Researcher: The site on the manganese transport regulator from Liquorilactobacillus mixes greasy and aromatic side chains with acids and glutamines. A binder has to cover the former without leaving the latter short of water or polar partners. Ours is a 64-residue minibinder.

The target sequence is: MRTAIDNYLKAIFECSLSTKRTTNKQVACYLKIAPASVNGIVKKMEQHGLAYQRPYGPIMLSTKGMQRALVLMQRYRLCEAWLVHDFELPLTTIPHQAWEIADFDDAQLVQQLNQYLDYPKVSPFGGAIQNVDQIVNDGSQPLINFEAGQTVRLCSYLESENTINYFQNIGLSLQQTLTVGEYNPQKQTIAVTDRNARTLKISEKIGEYIYVSLVKNTIVVD

The starting binder, our first reference, is: MNIEKLGLSDKTAASLFFALYKLYKFLKKEGKLPKKMEELYDEFMEYIKENPDSDVKKMYKKLK

Computed backbone of the complex, before any changes:
Amino acid sequence: MRTAIDNYLKAIFECSLSTKRTTNKQVACYLKIAPASVNGIVKKMEQHGLAYQRPYGPIMLSTKGMQRALVLMQRYRLCEAWLVHDFELPLTTIPHQAWEIADFDDAQLVQQLNQYLDYPKVSPFGGAIQNVDQIVNDGSQPLINFEAGQTVRLCSYLESENTINYFQNIGLSLQQTLTVGEYNPQKQTIAVTDRNARTLKISEKIGEYIYVSLVKNTIVVD
Amino acid sequence: MNIEKLGLSDKTAASLFFALYKLYKFLKKEGKLPKKMEELYDEFMEYIKENPDSDVKKMYKKLK
């Protein structure tokens, strides 16, 4: 049964991937609630020993909160992989349905699904499933943290409906290489160029939740 | 997916049915039920019919 606590754990965890300083505004936006409600959420999480926040500081998961969030995220991402593997569902429906169906508390089912899917390393959206250290930090950063001239690899993205639709509409793919171009402050977009010299304009709001890693350039003498 | 091929215990099959039932009901209501989902659900219904004392049957009664 999905509890409010489970939803709060997911929200704080996923917001922390964008920035190490999870804000009340980010959590409110993620949960689609009024910002005023976030303080009550944090207080409830503190009462359960799952999160904490100093006045005007970032929202942090406790060690217990992180451990619980990791179990939830592994099952959730495994179910995302399962739904994509076995069913022809619209990709935009997958995150919500996977979150709802991953509500089971049966380790044997987790093992059987893993065996059936051949232990998928990443979700359909690039999030790590098996390796807990990579779930916490895979070394990627938001696209918006990179500057013109840098070449990056598309590792994962937050699977919101808006971001999924954006990827499908413009044809972005996981593991694709992009060269970061100019930031347009008027439109709040960052330009990226793919290997085919196609230039794409990515809004700052979407690029905040596209996670990339710097590609190492090998300099060939000659 | 095939329930028999996975070799699930009755308890684990009930956990899988719990997950499937919520998704099945939602997608059926939306008119977007994939054929493979319907086939898997029908497999569980046949299992329940043949195993009236099963954990899967108990789960179905709880969710219904």
């Amino acid at each position: 049964m999905r509890t409010a606590i489970d939803n709060y754990l997911k929200a704080i965890f996923e917001c922390s991937l964008s920035t190490k300083r999870t804000t009340n505004k980010q959590v409110a936006c993620y949960l689609k609630i009024a910002p005023a409600s976030v303080n009550g959420i944090v207080k409830k999480m503190e009462q359960h020993g799952l999160a904490y926040q100093r006045p005007y500081g970032p929202i942090m998961l406790s060690t217990k909160g992180m451990q619980r969030a990791l179990v939830l995220m592994q099952r959730y991402r495994l179910c995302e992989a399962w739904l994509v593997h076995d069913f022809e569902l619209p990709l935009t429906t997958i995150p919500h349905q996977a979150w709802e169906i991953a509500d089971f508390d049966d380790a044997q089912l987790v093992q059987q699904l893993n065996q059936y899917l051949d232990y998928p390393k990443v979700s359909p959206f690039g999030g790590a499933i098996q390796n807990v250290d990579q779930i916490v930090n895979d070394g990627s950063q938001p696209l918006i943290n990179f500057e013109a001239g840098q070449t990056v690899r598309l590792c994962s993205y937050l699977e919101s409906e808006n971001t999924i639709n954006y990827f499908q509409n413009i044809g972005l793919s996981l593991q694709q290489t992009l060269t970061v171009g100019e930031y347009n402050p008027q439109k709040q977009t960052i330009a990226v160029t793919d290997r085919n010299a196609r230039t794409l304009k990515i809004s700052e709001k979407i690029g905040e939740y596209i996670y990339v890693s710097l590609v190492k350039n090998t300099i060939v003498v000659d | 997916m095939n329930i028999e091929k996975l070799g699930l215990s009755d308890k684990t099959a009930a956990s899988l049915f719990f997950a499937l039932y919520k998704l099945y009901k939602f997608l059926k209501k939306e008119g977007k039920l994939p054929k493979k989902m319907e086939e898997l659900y029908d497999e569980f219904m046949e299992y329940i019919k043949e195993n009236p004392d099963s954990d899967v049957k108990k789960m179905y009664k709880k969710l219904k």

Modeller: Each effect comes from comparing computed models, so structures and outcomes alike are predictions, not measurements.

Researcher: Does L27E, in the binder's first helix, push predicted affinity up or down?

Modeller: Up, and this mutant becomes the reference. Glu27 rests against the target's Leu89, as leucine did, while binder Lys22 gains contact with target Ile101 and binder Met37 with Leu89. Possibly glutamate's carbon stem supplies enough nonpolar contact while its charged tip stays in water.

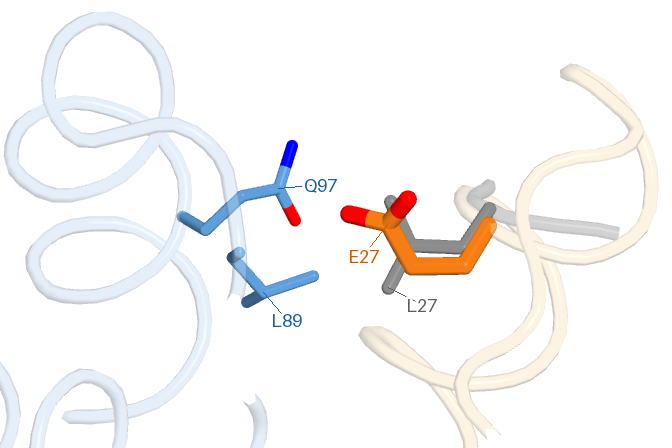
L27E is shown near target Leu89 and Gln97, with the old side chain gray, the new one orange and the target's residues blue. Only one of the repeated predictions is pictured each time, with dashes for its possible hydrogen bonds; the text counts only contacts that most of the models share.

Researcher: Does N2I, in the binder's opening loop, improve the modelled affinity?

Modeller: No, it drops sharply. Asn2 has no steady target contact, whereas Ile2 reaches the target's Trp82. But binder Met1 loses its contacts with Trp82 and Tyr116, including a backbone hydrogen bond to the latter. The new greasy side chain seems to displace a more useful neighbour.

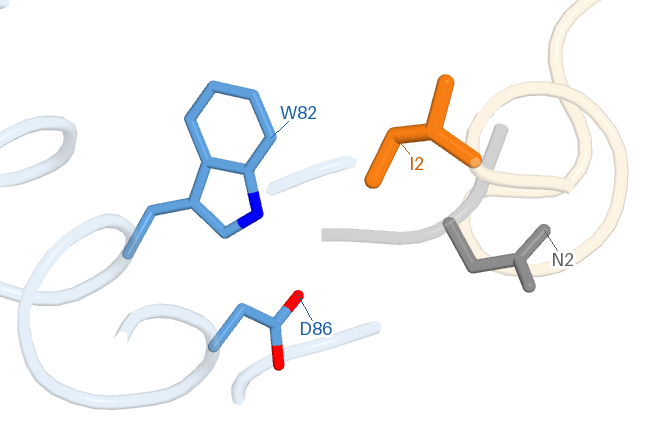
N2I is shown with target Trp82 and Asp86, the old binder laid onto the new pose.

Researcher: Is T12I, in the first helix, expected to strengthen binding?

Modeller: No, predicted binding gets much weaker. Thr12 touches the target's Gln108 and Leu109 and hydrogen-bonds to its Asp106. Isoleucine keeps the first two and adds Gln112, but has no hydroxyl to offer the acid, which probably explains the cost. Binder Lys22 also leaves target Ile101.

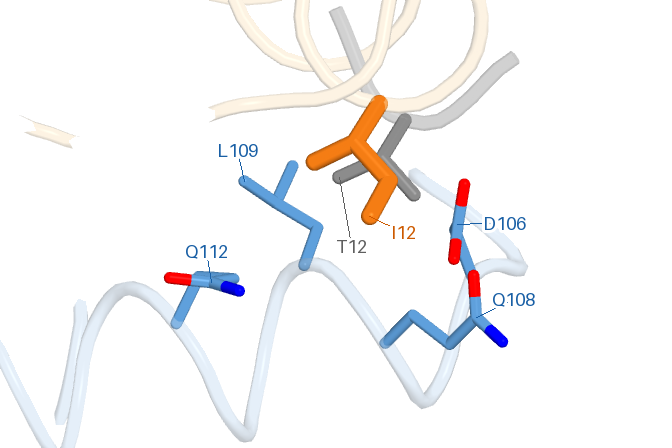
T12I is shown among target Asp106, Gln108, Leu109 and Gln112.

Researcher: Claim: P34V, in the loop before the binder's second helix, gives a better predicted binder than the reference. Agree or disagree?

Modeller: Disagree; it models as far worse. Pro34 lies against target Leu89, while valine meets Phe87 instead. The binder's Met37 loses Leu89 too, and its Lys22 loses Ile101. Proline's ring restricts the backbone, so it may hold this loop in a shape that fits.

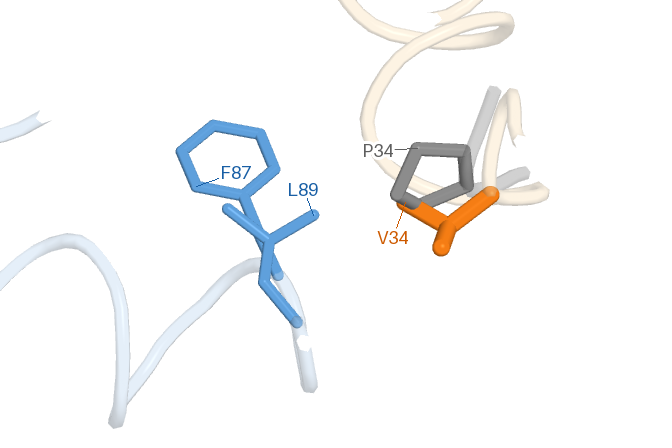
P34V is shown beside target Phe87 and Leu89.

Researcher: Is the M1L mutant, changed at the binder's very tip, a stronger or weaker binder in the model?

Modeller: Weaker. Like methionine, leucine touches the target's Trp82 and Tyr116 and keeps the backbone hydrogen bond to Tyr116. It even adds one to target Asp86, so the contacts don't explain the decline. Perhaps an unbranched, flexible chain settles better against those rings.

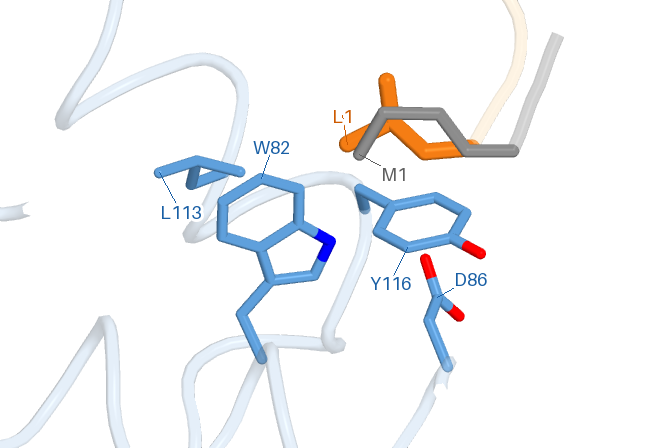
M1L is shown with target Trp82, Asp86, Leu113 and Tyr116.

Researcher: Which way does E27R move the predicted affinity?

Modeller: Neither way, it seems, so the reference keeps Glu27. Arginine leans on the target's Leu89 just as glutamate does. Since reversing the charge makes little difference, I infer that its sign matters less than having a flexible stem with a water-loving end.

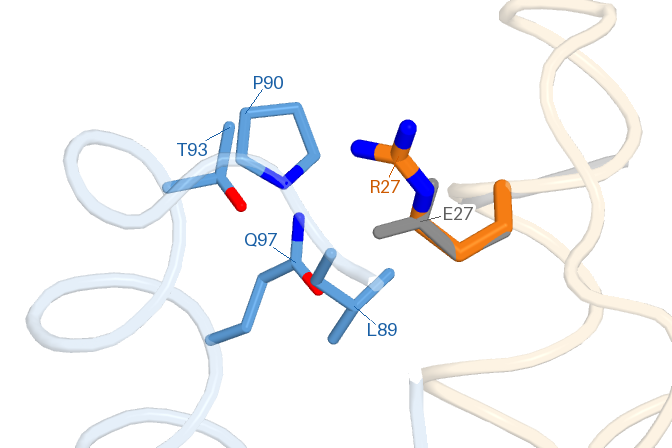
E27R is shown near target Leu89, Pro90, Thr93 and Gln97.

Researcher: Can you tell me whether E27V improves the computed affinity?

Modeller: It doesn't; affinity drops. Valine still touches target Leu89, but the contacts that arrived with glutamate disappear: binder Lys22 with Ile101, and binder Met37 with Leu89. Both branched hydrophobic residues now trail glutamate, which suggests that this first-helix position suits a polar tip.

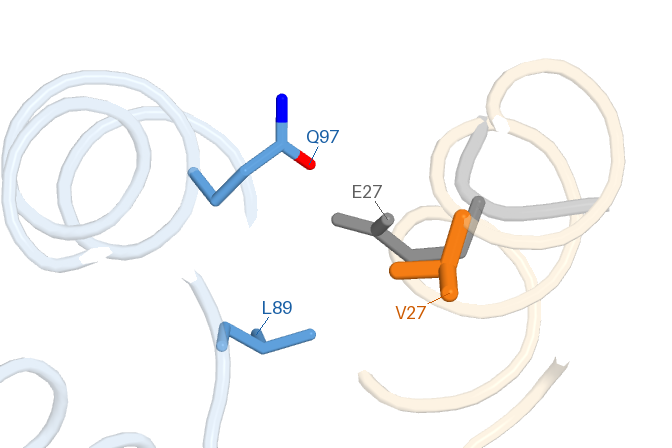
E27V is shown beside target Leu89 and Gln97.

Researcher: Does L16N, midway along the first helix, strengthen predicted binding?

Modeller: No, it weakens it greatly. Leu16 sits against the target's Trp82 and Leu109, which asparagine only grazes. Binder Met1 picks up Leu113 and binder Ala19 picks up Trp82, but Met1's hydrogen bond to Tyr116 goes, as do the Lys22 contact with Ile101 and the Met37 contact with Leu89. A short amide is probably poor cover for this oily patch.

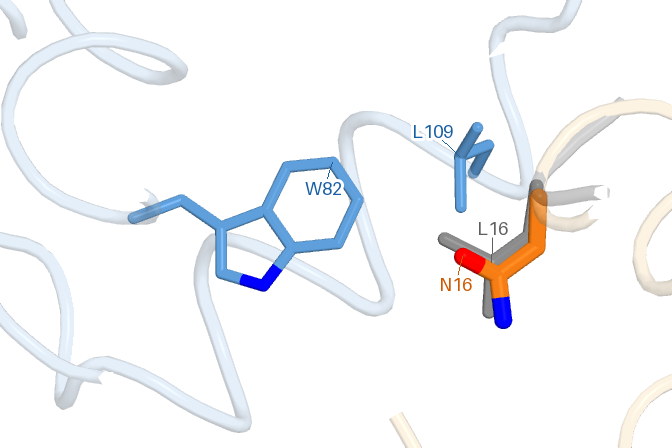
L16N is shown with target Trp82 and Leu109.

Researcher: Suppose I claim that P34A beats the reference in predicted binding. Do you agree?

Modeller: I disagree; it comes out far worse. Alanine merely brushes the target's Leu89 and Gln97, where proline sits firmly against Leu89. Binder Leu40 gains target Phe87, but Met1 loses its hydrogen bond to Tyr116 and Lys22 slips off Ile101. With valine also faring badly, the loop appears to depend on proline's particular shape or stiffness.

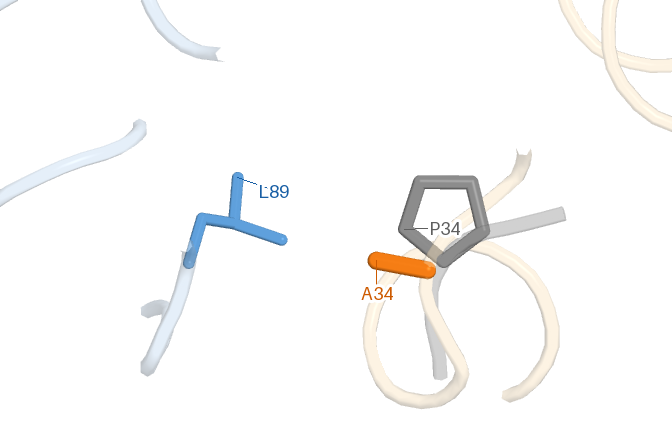
P34A is shown beside target Leu89, the old binder laid onto the new pose.

Researcher: Is L23F, in the first helix, predicted to bind more strongly or more weakly than the reference?

Modeller: Much more weakly. In this comparison Leu23 contacts the target's Phe87 and Gln97, while phenylalanine contacts Leu89, Gln97 and Ile101. Binder Glu27 and Met37 both lose Leu89, and Lys22 loses Ile101. The ring may be too bulky, crowding its neighbours off the target.

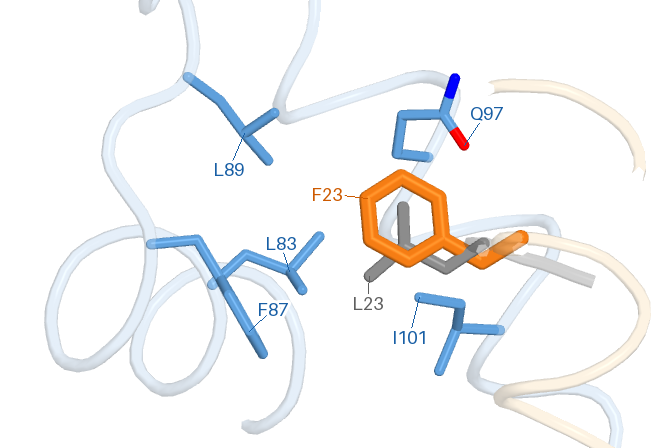
L23F is shown among target Leu83, Phe87, Leu89, Gln97 and Ile101.

Researcher: Does M37F, in the second helix, send the modelled affinity up or down?

Modeller: Down, a long way. Met37 spans the target's Phe87 and Leu89, whereas phenylalanine keeps only Phe87. Binder Glu27 also parts from Leu89, and Lys22 from Ile101. Methionine can presumably bend to meet both partners in a way that a rigid ring cannot.

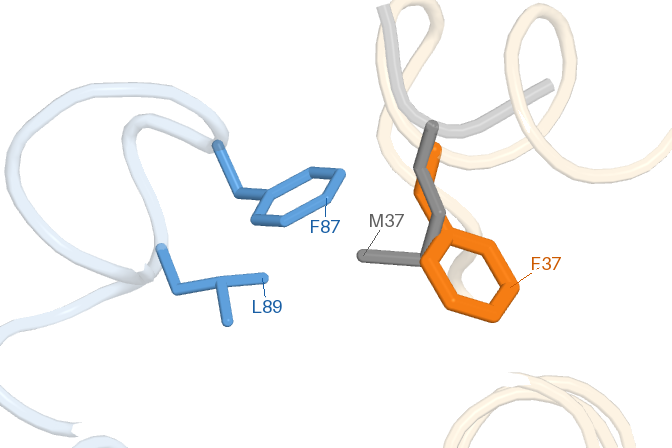
M37F is shown with target Phe87 and Leu89.

Researcher: Is affinity expected to improve with L16Y?

Modeller: No, it is expected to drop. Tyrosine keeps leucine's target partners, Trp82 and Leu109. Binder Met1 gains Leu113 and a backbone hydrogen bond to Asp86, and Leu40 gains Phe87, but Met1 loses Trp82 and Met37 loses Leu89. The penalty is smaller than with asparagine, suggesting that covering the patch helps and that leucine's size fits it best of the three.

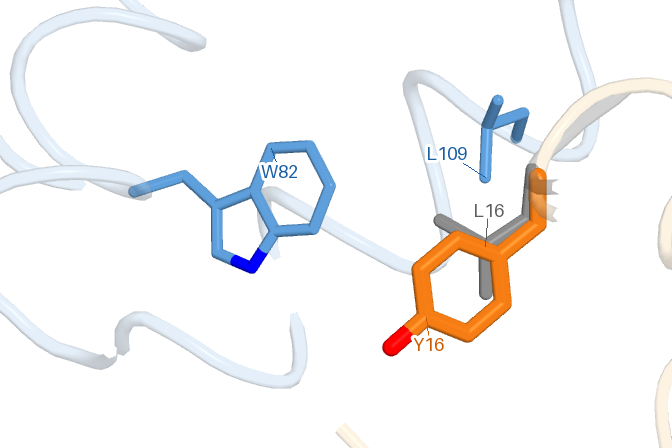
L16Y is shown against target Trp82 and Leu109.

Researcher: Does K36F, in the second helix, make the computed binding stronger?

Modeller: No, far weaker. Lys36 touches only the target's Phe87, while phenylalanine reaches Leu83, Phe87, Leu89 and Gln97, and binder Leu40 also meets Phe87. However, the pose shifts, and binder Met1 loses Trp82 and Tyr116, hydrogen bond included. The local gain apparently comes at the expense of the other end of the interface.

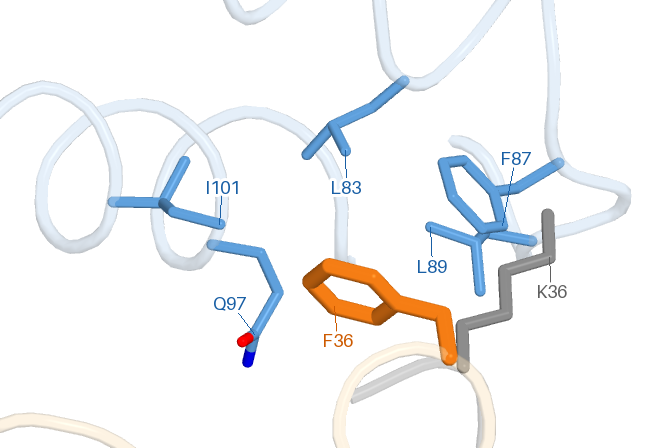
K36F is shown among target Leu83, Phe87, Leu89, Gln97 and Ile101, the old binder laid onto the new pose.

Researcher: Agree or disagree: F18A, in the first helix, is a better predicted binder than the reference?

Modeller: Agree, it models better and becomes the reference, with Glu27 retained. Phe18 lies against the target's Asp103, while alanine has no steady target contact. Nothing new forms to explain the gain. It may be that a greasy ring keeps water from the carboxylate, and alanine, which suits a helix well, relieves that cost.

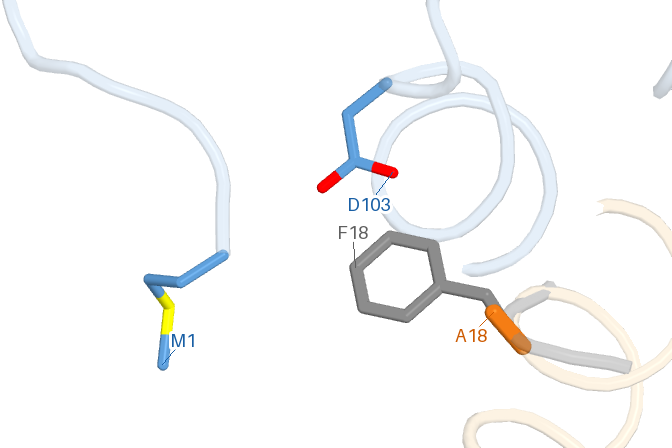
F18A is shown near target Met1 and Asp103.

Researcher: Against that reference, is L23V a stronger or weaker predicted binder?

Modeller: Neither, it is about on par, and Leu23 stays. Here leucine touches the target's Trp82, Leu83, Gln97 and Ile101, while valine retains just Ile101. Those lost contacts evidently count for little in the model. Taken with phenylalanine, this suggests the position tolerates shrinking better than growing.

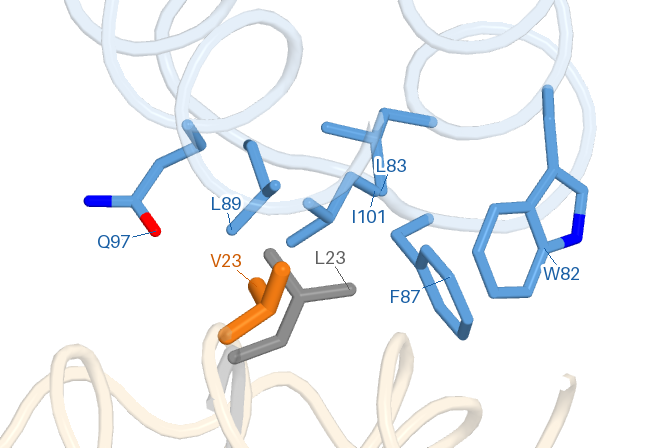
L23V is shown among target Trp82, Leu83, Phe87, Leu89, Gln97 and Ile101.

Researcher: With Ala18 in place, does N2I push predicted affinity up or down?

Modeller: Down. This time neither asparagine nor isoleucine has a steady target contact. Binder Leu23 gains target Phe87, but Met1 again loses Trp82, Tyr116 and its hydrogen bond. The loss common to both backgrounds is Met1's hold, so isoleucine probably unsettles the terminus whether or not it reaches the target itself.

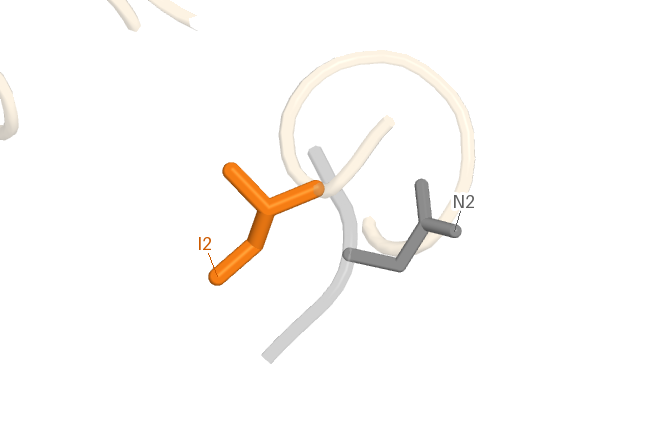
N2I is shown with no target residue close enough to be drawn.

Researcher: Which design comes out best overall?

Modeller: The F18A/L27E mutant, which is predicted to bind better than the start and has a confidently modelled interface.

Its sequence is: MNIEKLGLSDKTAASLFAALYKLYKFEKKEGKLPKKMEELYDEFMEYIKENPDSDVKKMYKKLK

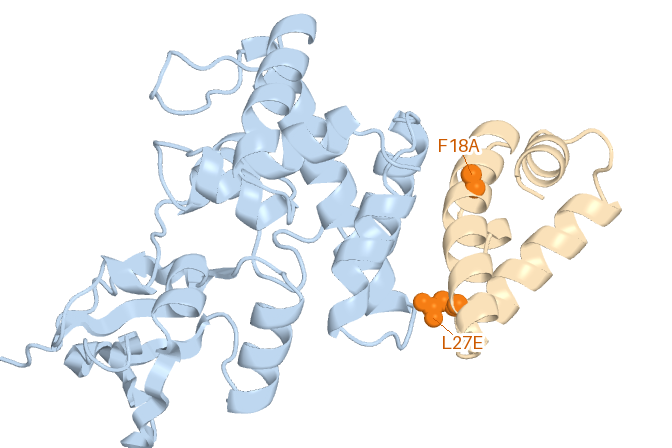
The whole final complex is shown, target pale blue and binder pale orange, with the side chains that differ from the start as orange spheres.

Researcher: What does this target want from a binder?

Modeller: The predictions favor well-fitted nonpolar contact across the site. At one end, binder Met1 holds the target's Trp82 and Tyr116, with Asn2 left beside it. Binder Leu16 covers Trp82 and Leu109, and position 23 takes a modest aliphatic residue near Ile101. At the other end, stiff Pro34 and flexible Met37 meet the target's Leu89, with Met37 and Lys36 against its Phe87.

Near the target's acids, the models favor polar partners or open space. Binder Thr12 hydrogen-bonds to Asp106, position 18 does better small, and position 27 prefers a long polar side chain of either charge. Ser15 also bonds to Asp106 and Lys22 forms a salt bridge with Asp103, though neither is tested by mutation.

The predictions argue against aromatic rings at binder positions 16, 18, 23, 36 and 37, a short polar residue at 16, isoleucine at 2 or 12, and replacing Pro34. Above all, they disfavor extra local contact that loosens the binder's hold elsewhere.